Mutating a minibinder against a Bacillaceae minor capsid protein

The target was a minor capsid protein from Bacillaceae, possibly just one domain of it: MDFIKQISNYLTKNAPLNAPLVSPILSSDASSVAIRETPSSVGARYINKGKTLHFQFQILVKDPSIIKARETINTIFTAIDGLPSAAITSTDGSFLMTKCECSTLPSWVETNERNEHIYTAIFVAEIEQGGK

The starting design was an 80-residue minibinder: SRSREFFEQHMAEMPPEHRPLMRRLVRSAGLTPSMVRHMPVDELLDRLEAAQKANGVEDDLFDRALSAWIAAPAKVRRAQ

Here is the predicted structure of the unmutated complex.
């Protein structure tokens, strides 16, 4: 399933980022944005063997400018919170996203030893796989 | 008080060239040492951005001063 790839493509096209989006961890550059899958769950299972996944992923933003880090994570939030059915499409038919919602709002995490400010947000995409 | 001591240690850890601006903005925002010590960072940023605008502080100068100031609290907490 290529959901991380497709959501990453969507963000790169639709949100002004402080750095190129990487996965699964922040780069060593002073400015960095990362996306990674976090523990996810299975929602519903259907008689036709289809299922709903609650695909959880985390965004991390790092920047020497706290304003730029906060603006970047908030821009990502605005771009993907509340996305409707089929807004993120699979290229191989492996999934159908039915919605995407923020589960942990953008917030400051820490400032590291290099004076780079780190923000995070967590999202859950509801994804249907299999069945019809 | 302990909140005043924390605030002064926090200011001392940041670059001295930014201290006058940050003191001005903290005062203009109506932030006491206790509020600075206990307020979540994102709420503190909201208050300081409002003060920036009210005082006509240029965006780049504000960004540099604020970024340095927020970096100082983490170092103070770890050092204590």
């Amino acid at each position: 399933m290529d959901f991380i790839k497709q959501i990453s493509n969507y963000l790169t096209k639709n949100a002004p980022l402080n750095a190129p989006l990487v996965s699964p961890i922040l780069s060593s550059d002073a400015s960095s944005v990362a996306i990674r899958e976090t523990p996810s769950s299975v929602g519903a299972r259907y008689i036709n063997k289809g299922k709903t996944l609650h695909f959880q992923f985390q965004i991390l933003v790092k920047d020497p400018s706290i304003i730029k880090a906060r603006e970047t994570i908030n821009t990502i939030f605005t771009a993907i919170d509340g996305l409707p059915s089929a807004a993120i499409t699979s290229t191989d038919g492996s999934f159908l996203m039915t919605k995407c919602e923020c589960s942990t709002l953008p917030s400051w995490v820490e400032t590291n030893e290099r004076n780079e400010h780190i923000y995070t947000a967590i999202f859950v995409a509801e994804i249907e796989q299999g069945g019809k | 008080s302990r909140s005043r001591e924390f605030f002064e240690q926090h200011m001392a850890e940041m670059p001295p060239e930014h201290r006058p601006l940050m003191r001005r903005l903290v005062r203009s925002a109506g932030l006491t040492p206790s509020m600075v010590r206990h307020m979540p960072v994102d709420e503190l940023l909201d208050r300081l951005e409002a003060a920036q605008k009210a005082n006509g502080v240029e965006d780049d100068l504000f960004d540099r001063a604020l970024s340095a100031w927020i970096a100082a609290p983490a170092k103070v907490r770890r050092a204590q």

All structures and binding outcomes here were computed, not measured.

The binder sat on the target through its fourth and fifth helices. On helix 4, Val41 rested on target Trp108, and Leu45 on target Ile66 and Arg70. Binder Asp42 and Asp46 formed salt bridges with that arginine, and Asp42 also hydrogen-bonded to target Tyr119 and the Trp108 backbone. On helix 5, Asp63, Leu66, Ser67, Ile70 and Ala71 ran along target Ser65, Ile66, Ile67, Asn115 and His117. Each trial mutated the binder, beginning from the best design so far.

Trial 1. Bearing His10 to Leu and Ser67 to Asn, the binder was predicted to bind far less strongly. Binder Ser67 had hydrogen-bonded to the backbone of target Ile66 and, through its own backbone, to target His117, while His10 had no lasting target contact. The variant could not be placed reliably. Asparagine may have been too large for the serine's spot, though neither mutation was tested alone.

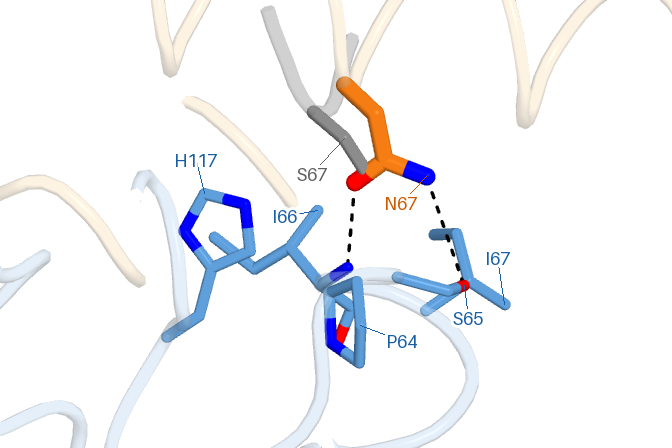
Ser67 to Asn near target Ile66 and His117, with the old side chain gray, the new one orange and target residues blue. Only one of the repeated predictions is pictured each time, with dashes for its possible hydrogen bonds; the text goes by what most predictions agree on, which may be fewer bonds.

Trial 2. The short version for Ser28 to Glu and Glu58 to Asp: likely better binding. Neither position, in helix 2 and a loop respectively, held a contact with the target before or after, so contacts did not explain the gain. Both mutations were carried forward.

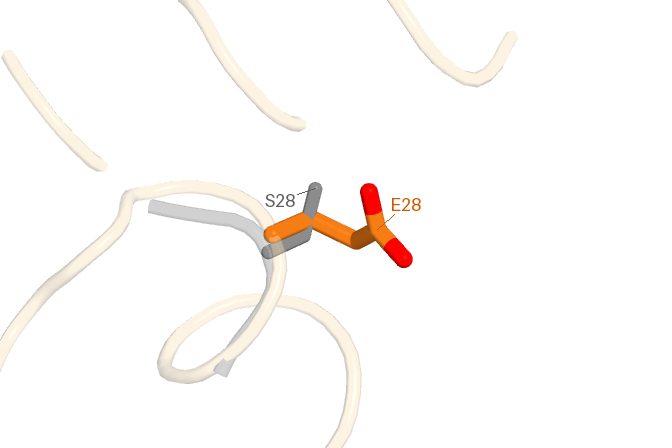
Ser28 to Glu, with no target residue near enough to draw.

Trial 3. Given Asp63 to Glu and Ser67 to Phe, the binder was expected to bind much worse. Binder Asp63 had hydrogen-bonded to target Ser65 and leaned on target Ile67. No dependable binding arrangement emerged for the variant. Glutamate kept the charge but reached farther, while phenylalanine replaced a small hydroxyl with a bulky ring, and either could have spoiled the fit.

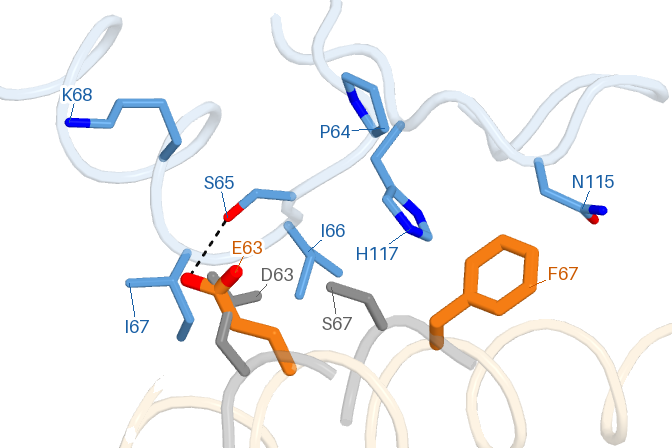
Asp63 to Glu and Ser67 to Phe near target Ser65, Ile66, Ile67 and His117.

Trial 4. Following Asp63 to Gln and Leu66 to Val, the target was predicted to be bound less well than by the best design so far. Gln63 preserved both of the aspartate's contacts. Binder Leu66 had packed against target Ile66 and Ile67, whereas valine only grazed Ile66, and binder Phe62 now met Ile67. The cost might have come from the lost charge, the longer side chain at 63 or valine's poor suitability for helices.

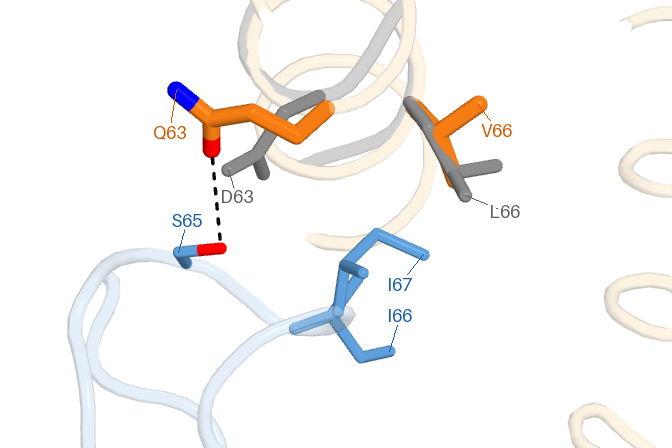
Asp63 to Gln and Leu66 to Val beside target Ser65, Ile66 and Ile67.

Trial 5. Versus the best design so far, the variant with Glu49 to Asp, Asp63 to Glu, Ile70 to Asp and Arg77 to Ile was probably a far weaker binder. Binder Glu49 had been salt-bridged to target Arg70, Asp63 bonded to target Ser65, and Arg77 brushing target Trp108. Binder Ile70 had nestled against target Ile66, Trp108 and His117. The variant's placement was uncertain. A charge in that largely nonpolar spot was one plausible cause among the four changes.

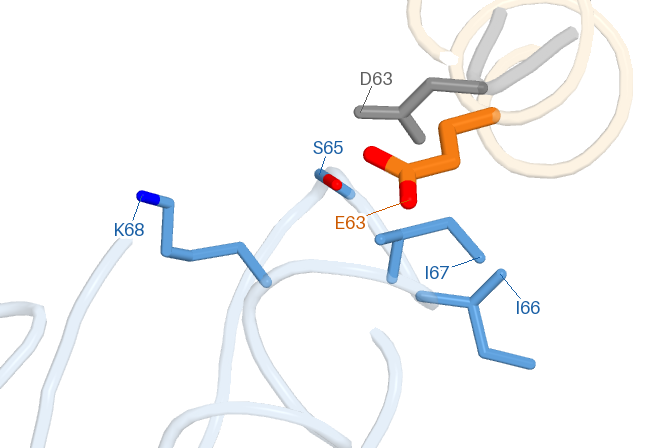
Asp63 to Glu, overlaid on the earlier design's pose, near target Ser65, Ile67 and Lys68.

Trial 6. With Asp42 to Phe and Ala71 to Tyr, the binder was modelled as binding far less strongly, and it found no convincing position on the target. Phenylalanine could not supply the side-chain bonds that Asp42 had made to target Arg70, Tyr119 and the Trp108 backbone. Tyrosine may also have crowded target Asn115, where the small alanine had rested.

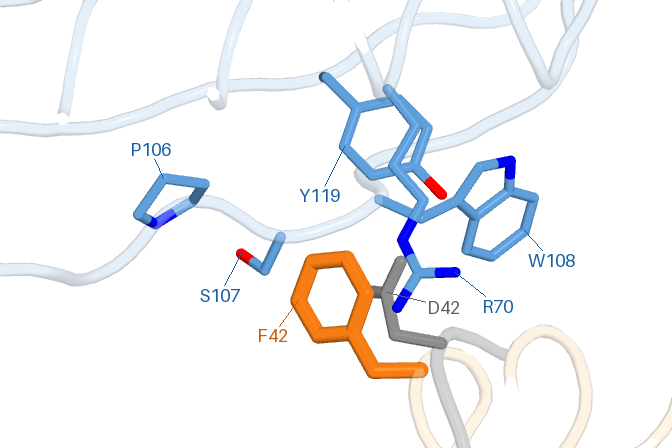
Asp42 to Phe, overlaid on the earlier design's pose, among target Arg70, Trp108 and Tyr119.

Trial 7. For Ser3 to Asp, the short version was likely worse binding. This loop position near the binder's N-terminus stayed out of regular contact with the target. Elsewhere, binder Leu66 lost its packing against target Ile67, but the contacts gave no clear link to the mutation.

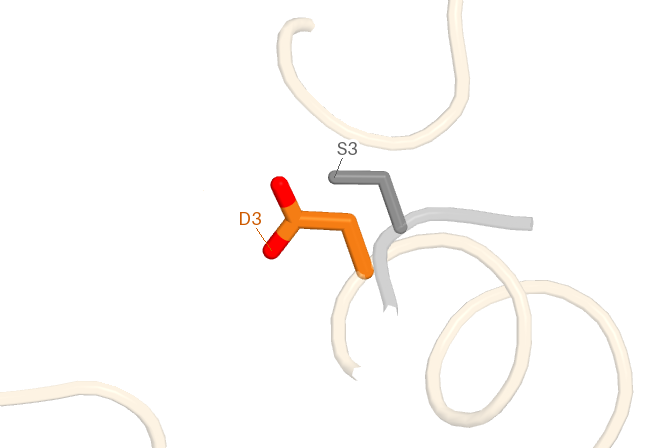
Ser3 to Asp, with no target residue close enough to show.

Trial 8. Once given Val26 to Arg, Ser34 to Arg, Glu49 to Leu and Ala68 to Glu, the binder was expected to bind better. Only position 49, on helix 4, engaged the target, trading a salt bridge with target Arg70 for packing against target Ile67. With binder Asp42 and Asp46 already pairing with the arginine, a third acid may have been dispensable. No mutation could be credited alone, and all four were kept.

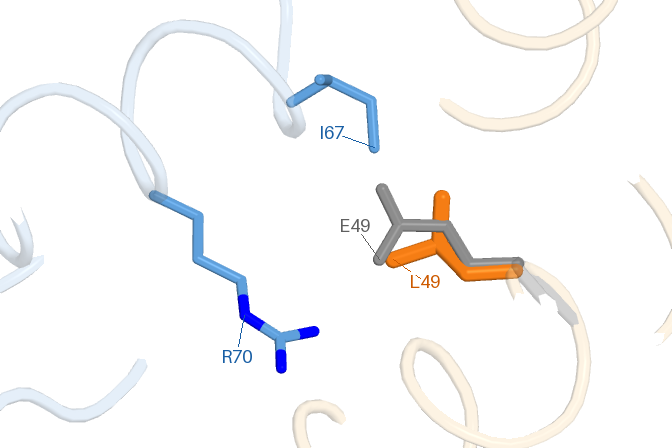
Glu49 to Leu beside target Ile67 and Arg70.

Trial 9. After Leu66 to Phe, Ile70 to Leu, Lys75 to Glu and Arg78 to Trp, predicted binding fell below that of the best design so far. Binder Phe66 kept target Ile66 but lost Ile67, and Leu70 only skimmed target Ile66 and His117, where isoleucine had packed. Positions 75 and 78 gave up a slight touch on target Asn115 and packing on target Glu113, respectively. The binder shifted, Asp63 pressed against target Ser65, and Ser67 swapped its backbone bond to target His117 for another hydrogen bond to that residue. Helix 5 appeared less snugly seated.

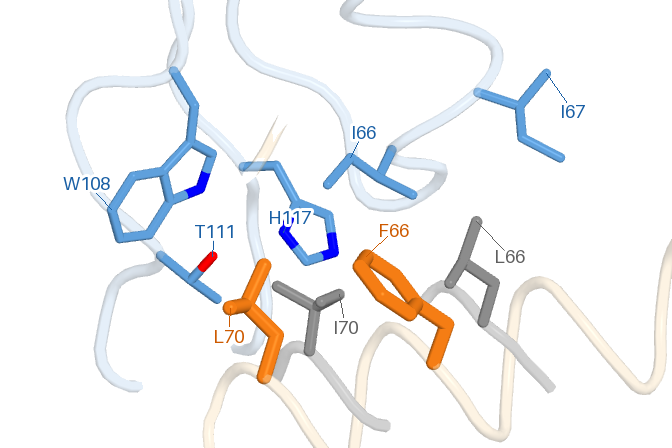
Leu66 to Phe and Ile70 to Leu near target Ile66, Ile67, Trp108 and His117.

Trial 10. Against the best design so far, the variant with Asn55 to Leu and Leu66 to Ala was probably the stronger binder. Position 55 lay off the interface throughout. Binder Ala66 left target Ile67 and scarcely reached target Ile66, while binder Leu45 took over from Leu49 in packing on Ile67. A large side chain at 66 thus seemed unnecessary. Both new residues favor helices, which may have helped, and both were retained.

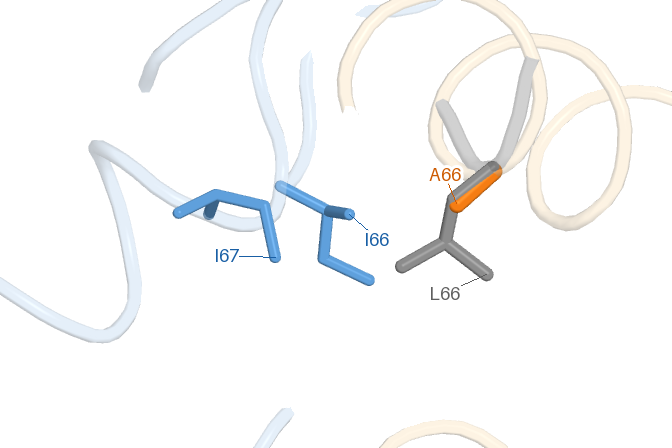
Leu66 to Ala beside target Ile66 and Ile67.

Trial 11. Bearing Ile70 to Phe, the binder was predicted to bind more strongly. Isoleucine had packed against target Ile66 and His117, and phenylalanine kept only Ile66. The ring may have covered that nonpolar side chain better, although the contacts alone did not account for the gain. Phe70 was carried forward.

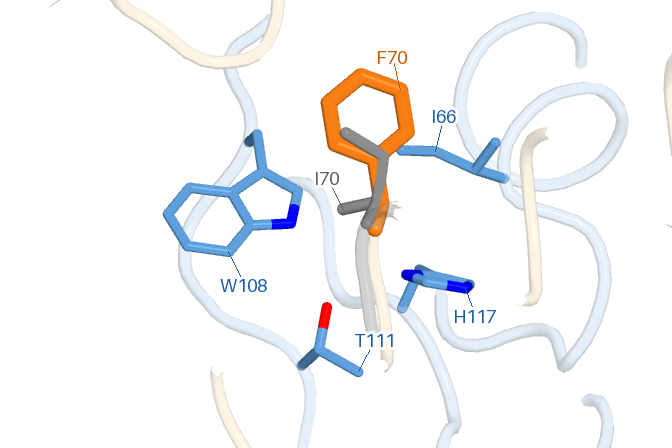
Ile70 to Phe near target Ile66, Trp108, Thr111 and His117.

Trial 12. In short, Asp46 to Ala with Leu49 to Arg likely meant far worse binding. Binder Asp46 had formed a salt bridge with target Arg70, and Leu49 had lightly touched that arginine and target Ile67. The variant had no trustworthy placement. Removing an acid while adding a positive charge beside the arginine plausibly turned attraction into repulsion.

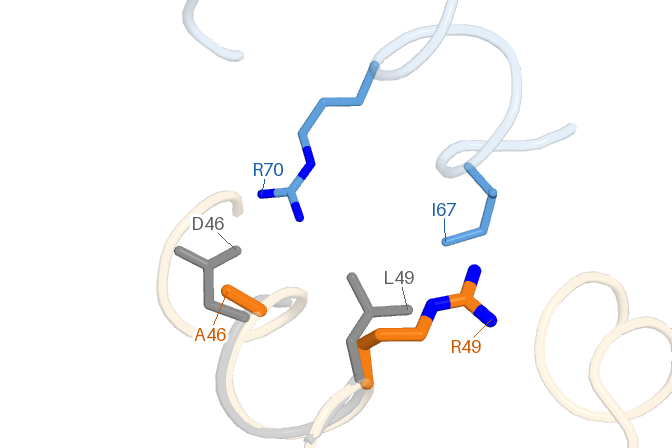
Asp46 to Ala and Leu49 to Arg, overlaid on the earlier design's pose, near target Ile67 and Arg70.

Trial 13. When given Asp63 to Arg, the binder was expected to bind much worse. Arginine still lay against target Ile67 and gained a salt bridge with target Glu71, but lost the hydrogen bond to target Ser65. The new ion pair apparently could not replace a short acid at the start of the target's helix, where negative charge is generally favorable.

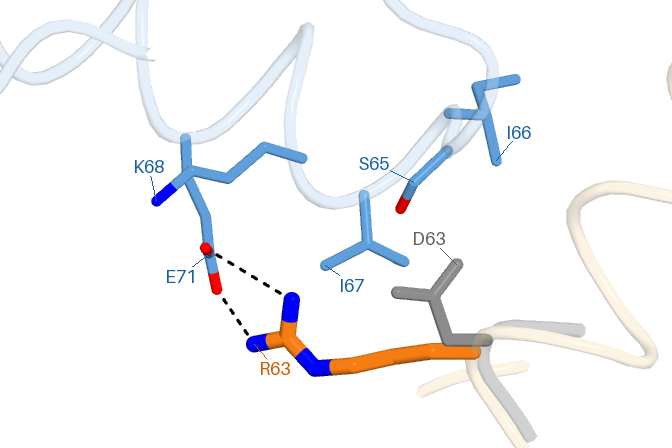
Asp63 to Arg near target Ser65, Ile67 and Glu71.

Trial 14. Following Ser67 to Thr, the target was predicted to be bound far less well than by the best design so far. Threonine kept the hydrogen bond to the backbone of target Ile66, but the bond from the binder's backbone to target His117 disappeared. Even one extra methyl group seemed too much here, consistent with the earlier variants carrying asparagine and phenylalanine.

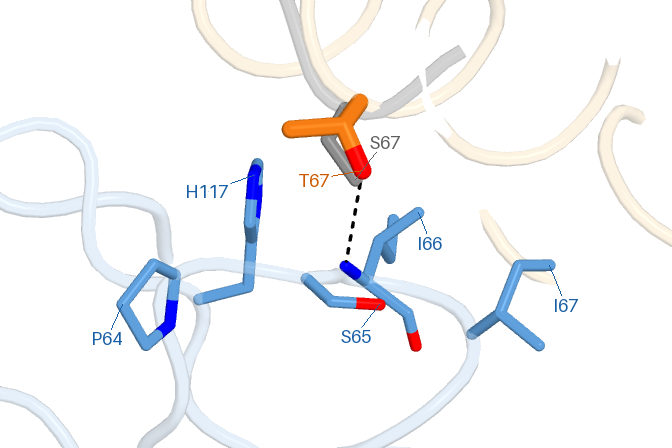
Ser67 to Thr near target Pro64, Ile66 and His117.

Trial 15. Compared with the best design so far, the Pro73 to Val variant was probably the stronger binder. Neither residue made lasting contact with the target, but neighboring Ala74 gained packing against target Thr111. Proline interrupts a helix's backbone hydrogen bonds, so removing it may have let helix 5 settle closer. Val73 was kept.

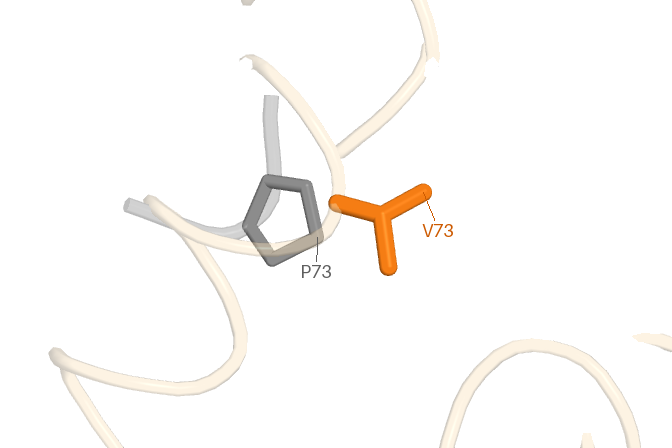
Pro73 to Val, with no target residue within drawing range.

Trial 16. Carrying Asp63 to Met, the binder was modelled as binding far less strongly. Methionine packed against target Ser65, Ile67 and Lys68 but gave up the hydrogen bond to Ser65. As with arginine, new contacts apparently did not make up for losing the short, charged hydrogen-bond acceptor.

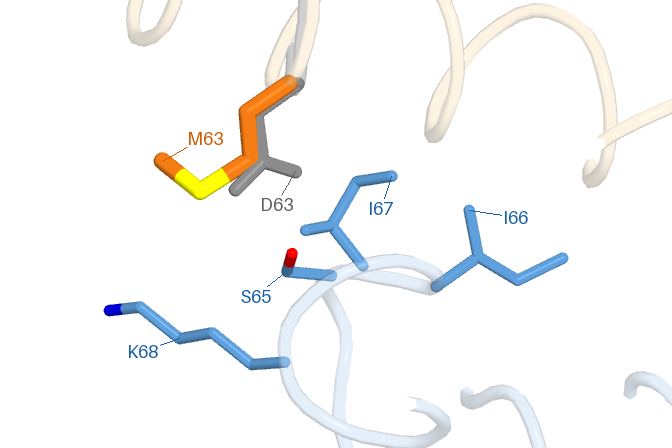
Asp63 to Met near target Ser65, Ile67 and Lys68.

The best design overall came from trial 15 and combined the mutations of trials 2, 8, 10, 11 and 15. It had a confidently modelled interface and far better predicted binding than the start.

Its sequence was: SRSREFFEQHMAEMPPEHRPLMRRLRREAGLTPRMVRHMPVDELLDRLLAAQKALGVDDDLFDRAASEWFAAVAKVRRAQ

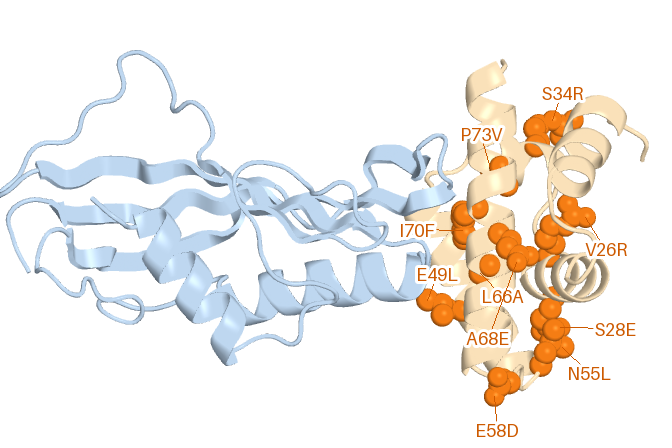
The final complex, with the target pale blue, the binder pale orange and side chains that differ from the start as orange spheres.

The predictions favored keeping the binder's short polar anchors: Asp63 for target Ser65, Ser67 for the target's Ile66 backbone and His117, and Asp42 and Asp46 for target Arg70. Evidence was firmest at 63 and 67, where single mutations were very costly, since the other two changed only alongside further mutations.

Around these anchors, the favored design placed nonpolar side chains: Val41 on target Trp108, Leu45 and Phe62 on target Ile67, and Leu45 and Phe70 on target Ile66. Alanine sufficed at binder position 66. Farther along helix 5, binder Ala71 and Ala74 met target Asn115 and Thr111, and Arg78 hydrogen-bonded to the Thr111 backbone.

The predictions argued against enlarging binder Ser67, replacing Asp63 with a long side chain, or keeping proline at 73. More tentatively, they disfavored a charge at binder position 70, and losing acids or adding positive charge beside target Arg70.